# Side-chain swaps in a minibinder against an ArsR family regulator

The target was an ArsR family transcriptional regulator from Burkholderiaceae, or possibly one domain of it.

Target sequence: MDYTPGISHLASLLADPGRAAMLWALMDGSARPAGELALIAGLSASSTSGHLARLSEGGLLVAETRGRNRYYRLAAPEIGVAIEALASASLASQPPRLRAVPVSRTAPPALRQARLL

Starting binder sequence: MTEEELLERFRERSRRIMRGLSGLSDEEIRRFAREFGVSEEEQRRRIERARERLEAAFERMEAKYEARLERARAA

Computed backbone of the complex, before any changes:
Amino acid sequence: MDYTPGISHLASLLADPGRAAMLWALMDGSARPAGELALIAGLSASSTSGHLARLSEGGLLVAETRGRNRYYRLAAPEIGVAIEALASASLASQPPRLRAVPVSRTAPPALRQARLL
Amino acid sequence: MTEEELLERFRERSRRIMRGLSGLSDEEIRRFAREFGVSEEEQRRRIERARERLEAAFERMEAKYEARLERARAA
């Protein structure tokens, strides 16, 4: 059985806007405290704790305690790649009605965006 | 999906998240302060620190997507 449960599981987790926001905020590999992730998701502390527990049990996040705070980060860089790939596939099948930017895409790089890396 | 669409989607998601963080109402801030056991003043400081850290992370990721787009255009 070669189907990857992580991709299907990840897709279902990304369906919730709060969970998606939390995962997106972790894409750079940084660790963030649960309280920060709650703010990012716009969710109660208890709702956030439940989501973080689910994501950790699913192997997408790792938790660590630093003092009185619990921090979370992506379990591995491959998780970030999978999120990116899934978002790309989702966009191919999603209607564009939620775009904040008009179809005009000729805008030059802004000062924040001028660097090649 | 094209690299241009990927960059646009990343920007759209990032802006939505930043707007949500910036648009927390006074009632929401009081609720978070109560839940976390801190003053409203401290909660507002935590929100601002979260915004700053997240903006820096989004800038790093955006730069990576921009580099991918430039490479695709040069090919």

All structures and binding effects here were predicted by computation, and none was measured.

## 1. Leu24Tyr

Leu24, in the loop after the binder's first helix, only grazed target Leu39. With tyrosine there, computed binding went up, and the variant became the best design so far. The binder shifted, and Tyr24 hydrogen-bonded to the backbone of target Leu39. Tyrosine's longer reach and hydroxyl group probably gave the loop an attachment that leucine could not make.

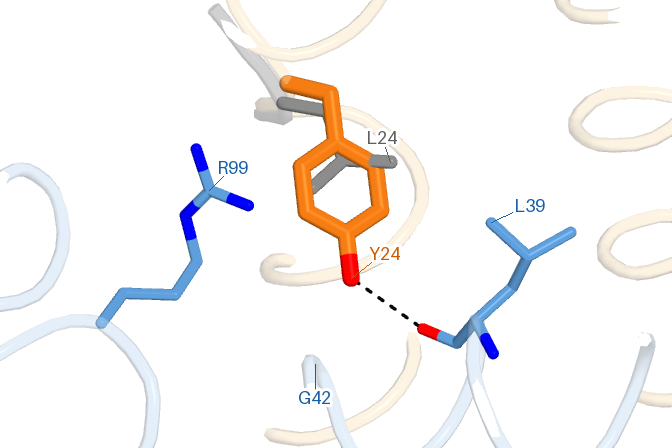
Leu24Tyr near target Leu39, Gly42 and Arg99, with the old side chain in gray, the new one in orange and target residues in blue. Only one of the repeated predictions is pictured each time, with dashes for its possible hydrogen bonds; the text follows the consensus of the predictions, so the two can differ.

## 2. Ile47Met

Ile47, in the binder's third helix, rested against target Leu39. The methionine variant was expected to be a much weaker binder and was dropped. It could not be placed reliably on the target. Both side chains are hydrophobic, so the site may depend on isoleucine's compact, branched shape.

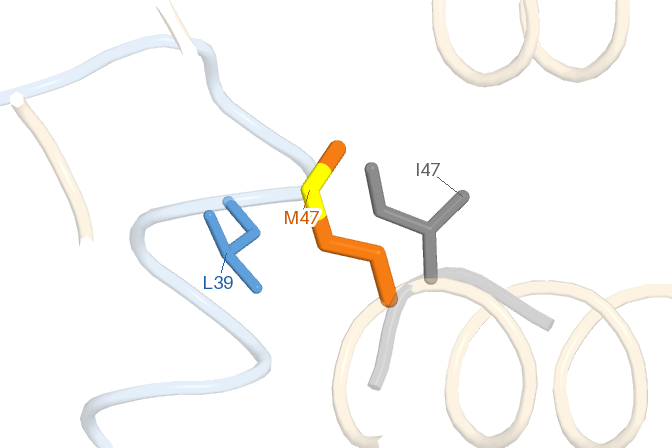
Ile47Met beside target Leu39.

## 3. Glu28Leu

In the binder's second helix, Glu28 made only marginal contact with target Arg99. Computed binding fell sharply with leucine, so glutamate stayed. No dependable bound structure emerged. Losing a negative charge near the arginine could have contributed, but so light a contact does not explain the size of the drop.

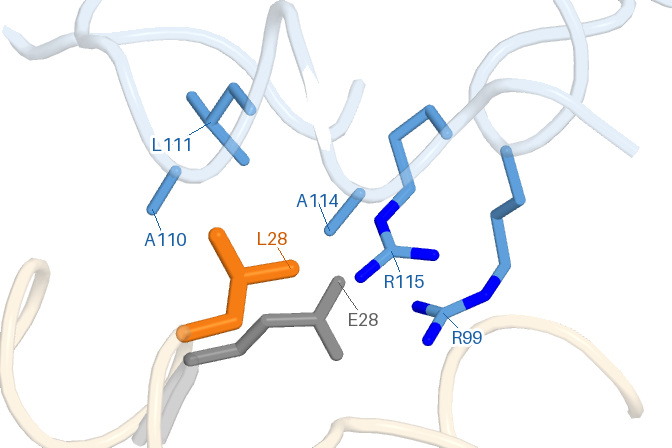
Glu28Leu with target Arg99, Leu111 and Arg115.

## 4. Ala57Phe

Ala57, in the binder's third helix, lay against target Asp28. Phenylalanine was expected to make a far weaker binder and was not kept. The variant's position on the target was uncertain. A space that suited a methyl group probably had no room for an aromatic ring.

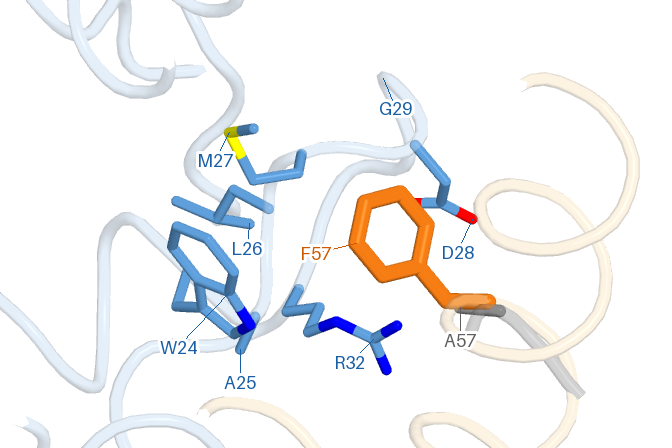
Ala57Phe among target Trp24, Met27, Asp28 and Arg32.

## 5. Leu54Ile

From the binder's third helix, Leu54 nestled against target Ala25 and Ile40. The swap to isoleucine sent computed binding steeply down, and leucine was retained. No convincing complex was predicted. Isoleucine is the same size but branches closer to the backbone, which may have spoiled the fit or made the helix less stable.

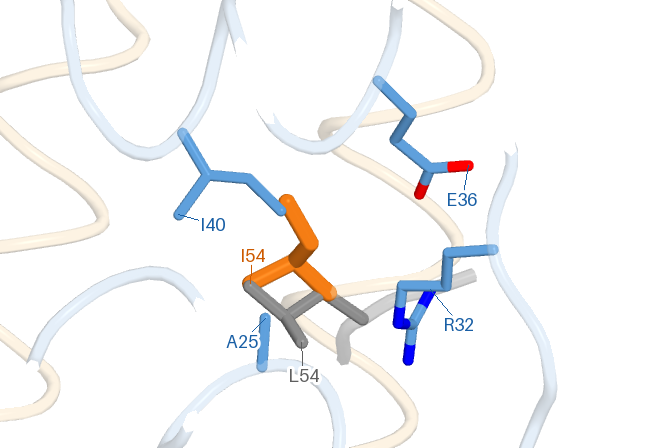
Leu54Ile with target Ala25, Arg32, Glu36 and Ile40.

## 6. Leu21Ile

Leu21, in the binder's first helix, touched target Leu39 and Ile40. The isoleucine variant was expected to be a stronger binder, and the swap joined Leu24Tyr in the best design so far. Ile21 met the same two residues, although the binder settled differently. Its shape may have suited this hydrophobic patch better, but the contacts alone do not account for the gain.

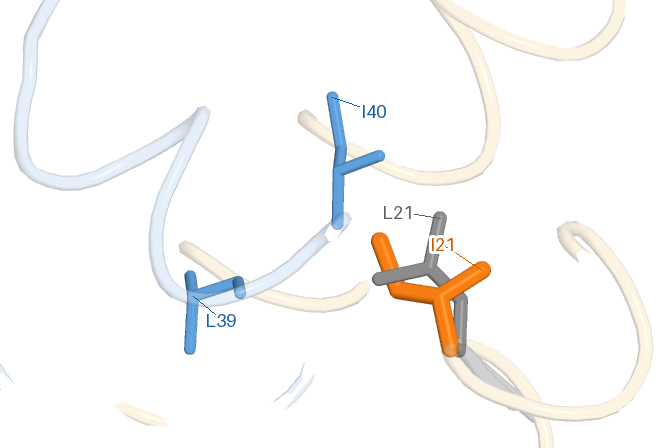
Leu21Ile beside target Leu39 and Ile40.

## 7. Phe36Trp

Phe36, in the binder's second helix, lay over target Gly35. Tryptophan left computed binding about the same, so phenylalanine stayed. The larger ring reached target Ala34, Ala38 and Ala45 as well as Gly35. As the binder moved, its Tyr24 gained packing against target Leu39, while its Arg9 lost target Leu91. These gains and losses may have offset each other.

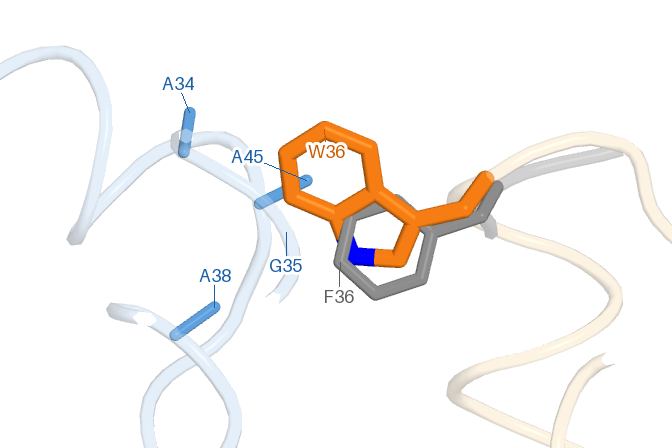
Phe36Trp with target Ala34, Gly35, Ala38 and Ala45.

## 8. Glu35His

Glu35, in the binder's second helix, sat against target Ser44 and Ala45 and hydrogen-bonded to the Ala45 backbone. With histidine, the design was expected to be a much weaker binder, and it was set aside. Its binding arrangement could not be predicted with confidence. Target Ala45 lies at the start of a helix, where exposed backbone NH groups favor a negatively charged acceptor, and histidine was probably a poor substitute.

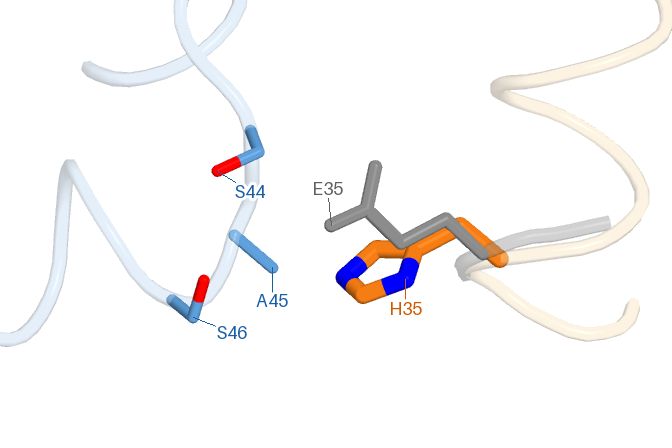
Glu35His near target Ser44, Ala45 and Ser46.

## 9. Arg16Met

Arg16, in the binder's first helix, just brushed target Leu117. Computed binding was essentially unchanged with methionine, and the swap was not carried forward. The binder repositioned, bringing Met16 against target Pro96. Trading one peripheral contact for another apparently mattered little.

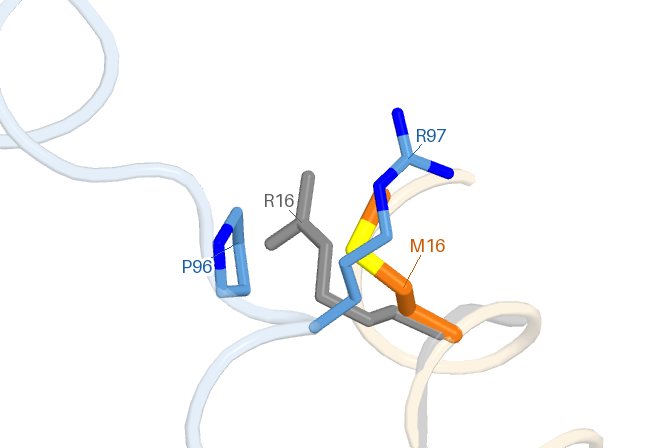
Arg16Met with target Pro96 and Arg97.

## 10. Ile17Ala

Ile17, also in the binder's first helix, pressed against target Ala21 and Trp24. Trimming it to alanine caused a large fall in computed binding, so isoleucine remained. Ala17 made only a glancing contact with target Arg115. In the shifted complex, binder Arg13 gained packing and a backbone hydrogen bond with target Ala87, while binder Ser14 lost its hydrogen bond to target Trp24. The new contacts apparently could not make up for the missing hydrophobic bulk.

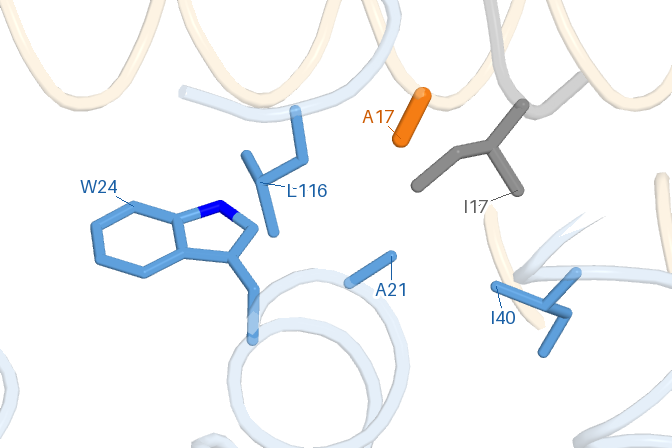
Ile17Ala with target Ala21, Trp24 and Ile40.

## 11. Arg16Lys

Binder Arg16, with its faint contact to target Leu117, was swapped for lysine. The variant was expected to bind about as well as the best design so far, which stayed as it was. Lys16 had no consistent partner on the target. Together with the methionine result, this suggested that the position contributed little in this design.

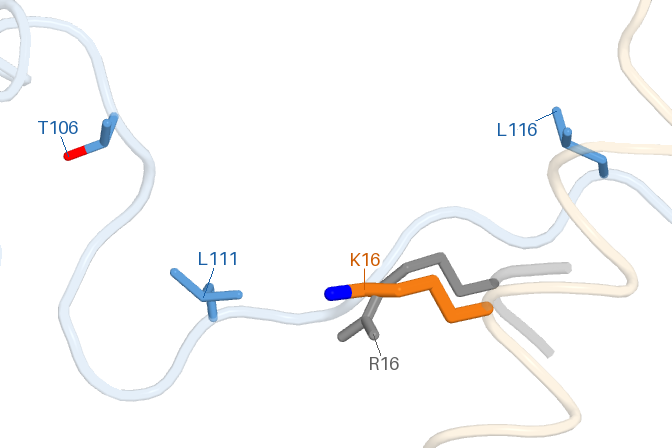
Arg16Lys with target Thr106, Leu111 and Leu116.

## 12. Glu35Phe

Phenylalanine replaced binder Glu35, which touched target Ser44 and Ala45 and bonded to the latter's backbone. Computed binding went far down, and the variant was discarded. It had no reliable placement on the target. A phenyl ring cannot reproduce glutamate's hydrogen bond, so the cause was plausibly the same as with histidine.

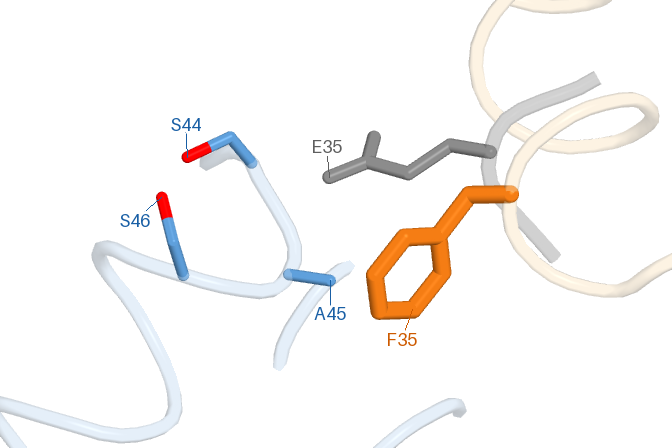
Glu35Phe beside target Ser44, Ala45 and Ser46.

## 13. Arg13Glu

Arg13, in the binder's first helix, leaned on target Trp24. Reversing its charge was expected to give a much stronger binder, and this variant became the best design so far. Glu13 still touched target Trp24, but the binder moved. Its Arg16 now met target Pro17, its Met61 reached target Trp24, and its Lys64 formed a salt bridge with target Glu84. Binder Ser14 lost its hydrogen bond to target Trp24.

The benefit probably came from this wider resettling. Glutamate is shorter than arginine, and it might also have steadied the binder's helix by pairing with Arg9 and Arg16, each about a turn away.

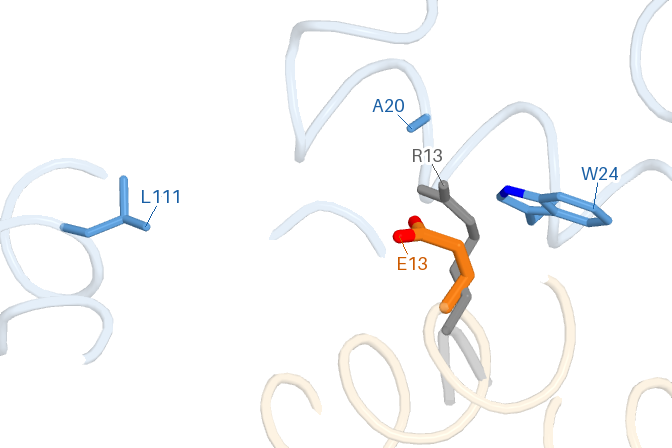
Arg13Glu with target Ala20, Trp24 and Leu111.

## 14. Phe10Val

Phe10, in the binder's first helix, was another partner of target Trp24. Valine brought computed binding down heavily and was not adopted. Val10 still touched the tryptophan, but the complex rearranged. Binder Ser14 regained its bond to target Trp24 and binder Phe58 reached target Ala25, while binder Arg16, Tyr24 and Met61 lost their packing with target Pro17, Gly42 and Asp28, respectively. The large ring probably supported a seating that valine could not maintain.

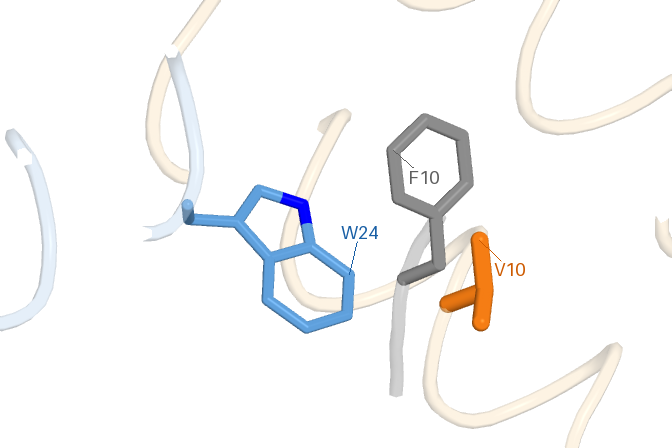
Phe10Val beside target Trp24.

## 15. Arg68Glu

Arg68, late in the binder's third helix, formed a salt bridge with target Glu84. Computed binding held about level with glutamate, and arginine was kept. The binder shifted, and Glu68 made no lasting target contact. The bridge seemed dispensable, perhaps because binder Lys64 and Tyr65 also engaged target Glu84.

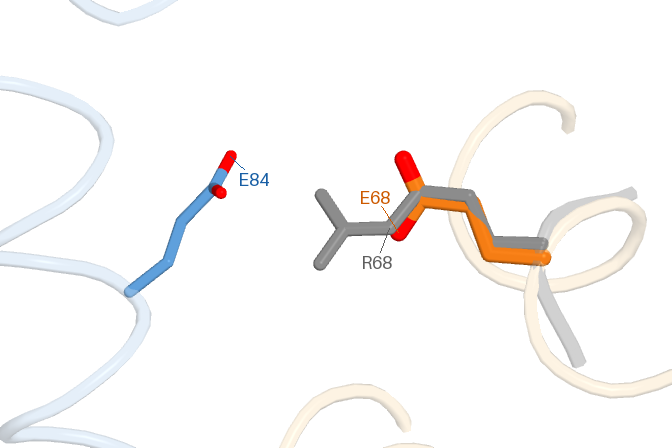
Arg68Glu with target Glu84.

## 16. Leu54Trp

Binder Leu54, seated against target Ala25 and Ile40, was enlarged to tryptophan. The result was expected to be a far weaker binder and was dropped. Trp54 kept target Ala25 but lost Ile40. The binder moved, its Ile17 trading target Trp24 for Ile40 and its Tyr24 gaining packing with target Leu39. Binder Arg16 and Ile21 came away from target Pro17 and Leu39, respectively. The bulky ring likely displaced the neighboring helix, and the site appeared, as with isoleucine, to prefer leucine's particular shape.

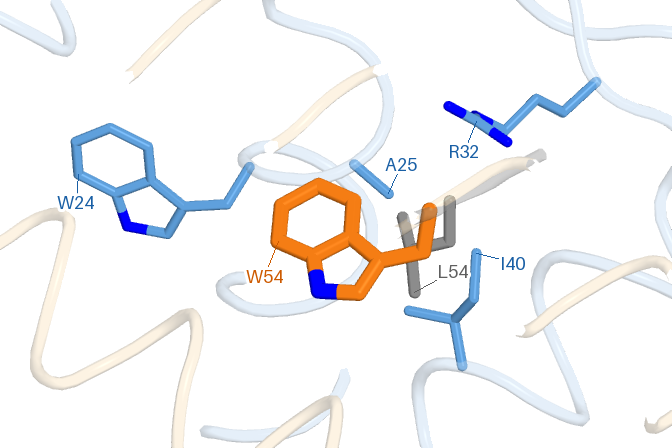
Leu54Trp among target Trp24, Ala25, Arg32 and Ile40.

## 17. Arg68Ile

Isoleucine took the place of binder Arg68, the salt-bridge partner of target Glu84. There was no appreciable change in computed binding, and the best design so far stood. Ile68 found no stable contact with the target. Like the glutamate variant, it suggested that this outlying bridge added little.

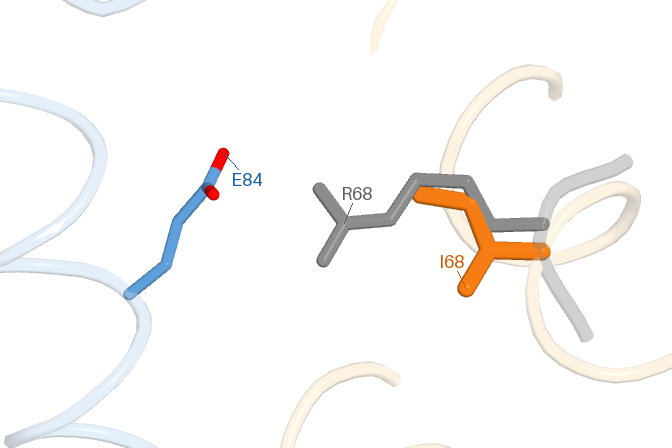
Arg68Ile with target Glu84.

## 18. Glu35Leu

Binder Glu35, which lay against target Ser44 and Ala45 and hydrogen-bonded to the Ala45 backbone, was swapped for leucine. Computed binding dropped a long way, so glutamate was retained. Leu35 touched only target Ser44. The binder also shifted, and its Arg16, Tyr24 and Met61 lost their packing with target Pro17, Gly42 and Trp24, respectively. All three replacements at this position were consistent with the carboxylate anchoring the binder to the target's backbone.

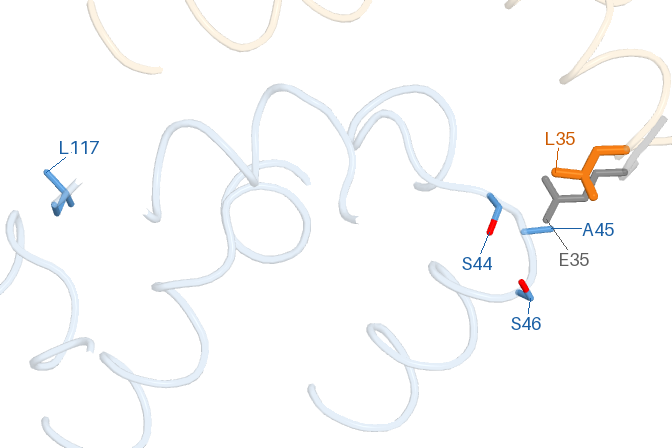
Glu35Leu near target Ser44, Ala45 and Ser46.

## The final design

The best design overall carried Arg13Glu/Leu21Ile/Leu24Tyr. It was expected to be a much stronger binder than the starting design, and its interface was predicted with confidence.

Final binder sequence: MTEEELLERFREESRRIMRGISGYSDEEIRRFAREFGVSEEEQRRRIERARERLEAAFERMEAKYEARLERARAA

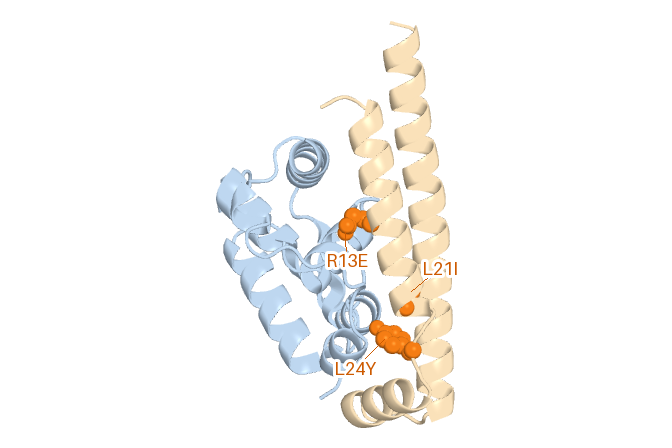
The whole final complex, with the target in pale blue, the binder in pale orange and the Arg13Glu/Leu21Ile/Leu24Tyr side chains as orange spheres.

## What the predictions favored

The predictions favored closely fitted hydrophobic side chains around target Trp24, Leu39 and Ile40. On the binder, that meant an aromatic ring at position 10, isoleucine at 17, 21 and 47, and leucine at 54, with a small alanine at 57 facing target Asp28. At binder position 13, beside target Trp24, glutamate was strongly preferred to arginine.

Polar groups that reached the target's backbone were also favored: binder Tyr24 at target Leu39 and Gly42, and binder Glu35 at target Ala45. Binder Glu28 was preferred to leucine for reasons that remained unclear. Salt bridges from binder Arg53, Arg60 and Lys64 to target Glu36, Asp28 and Glu84, respectively, were modelled but never tested by a swap.

The changes to avoid, by these predictions, were shrinking binder Phe10 or Ile17, putting large rings at 54 or 57, and replacing Glu28 or Glu35. Even the conservative Ile47Met and Leu54Ile were costly. Binder positions 16 and 68 tolerated the swaps tried, and a larger ring at 36 added contacts without raising computed binding.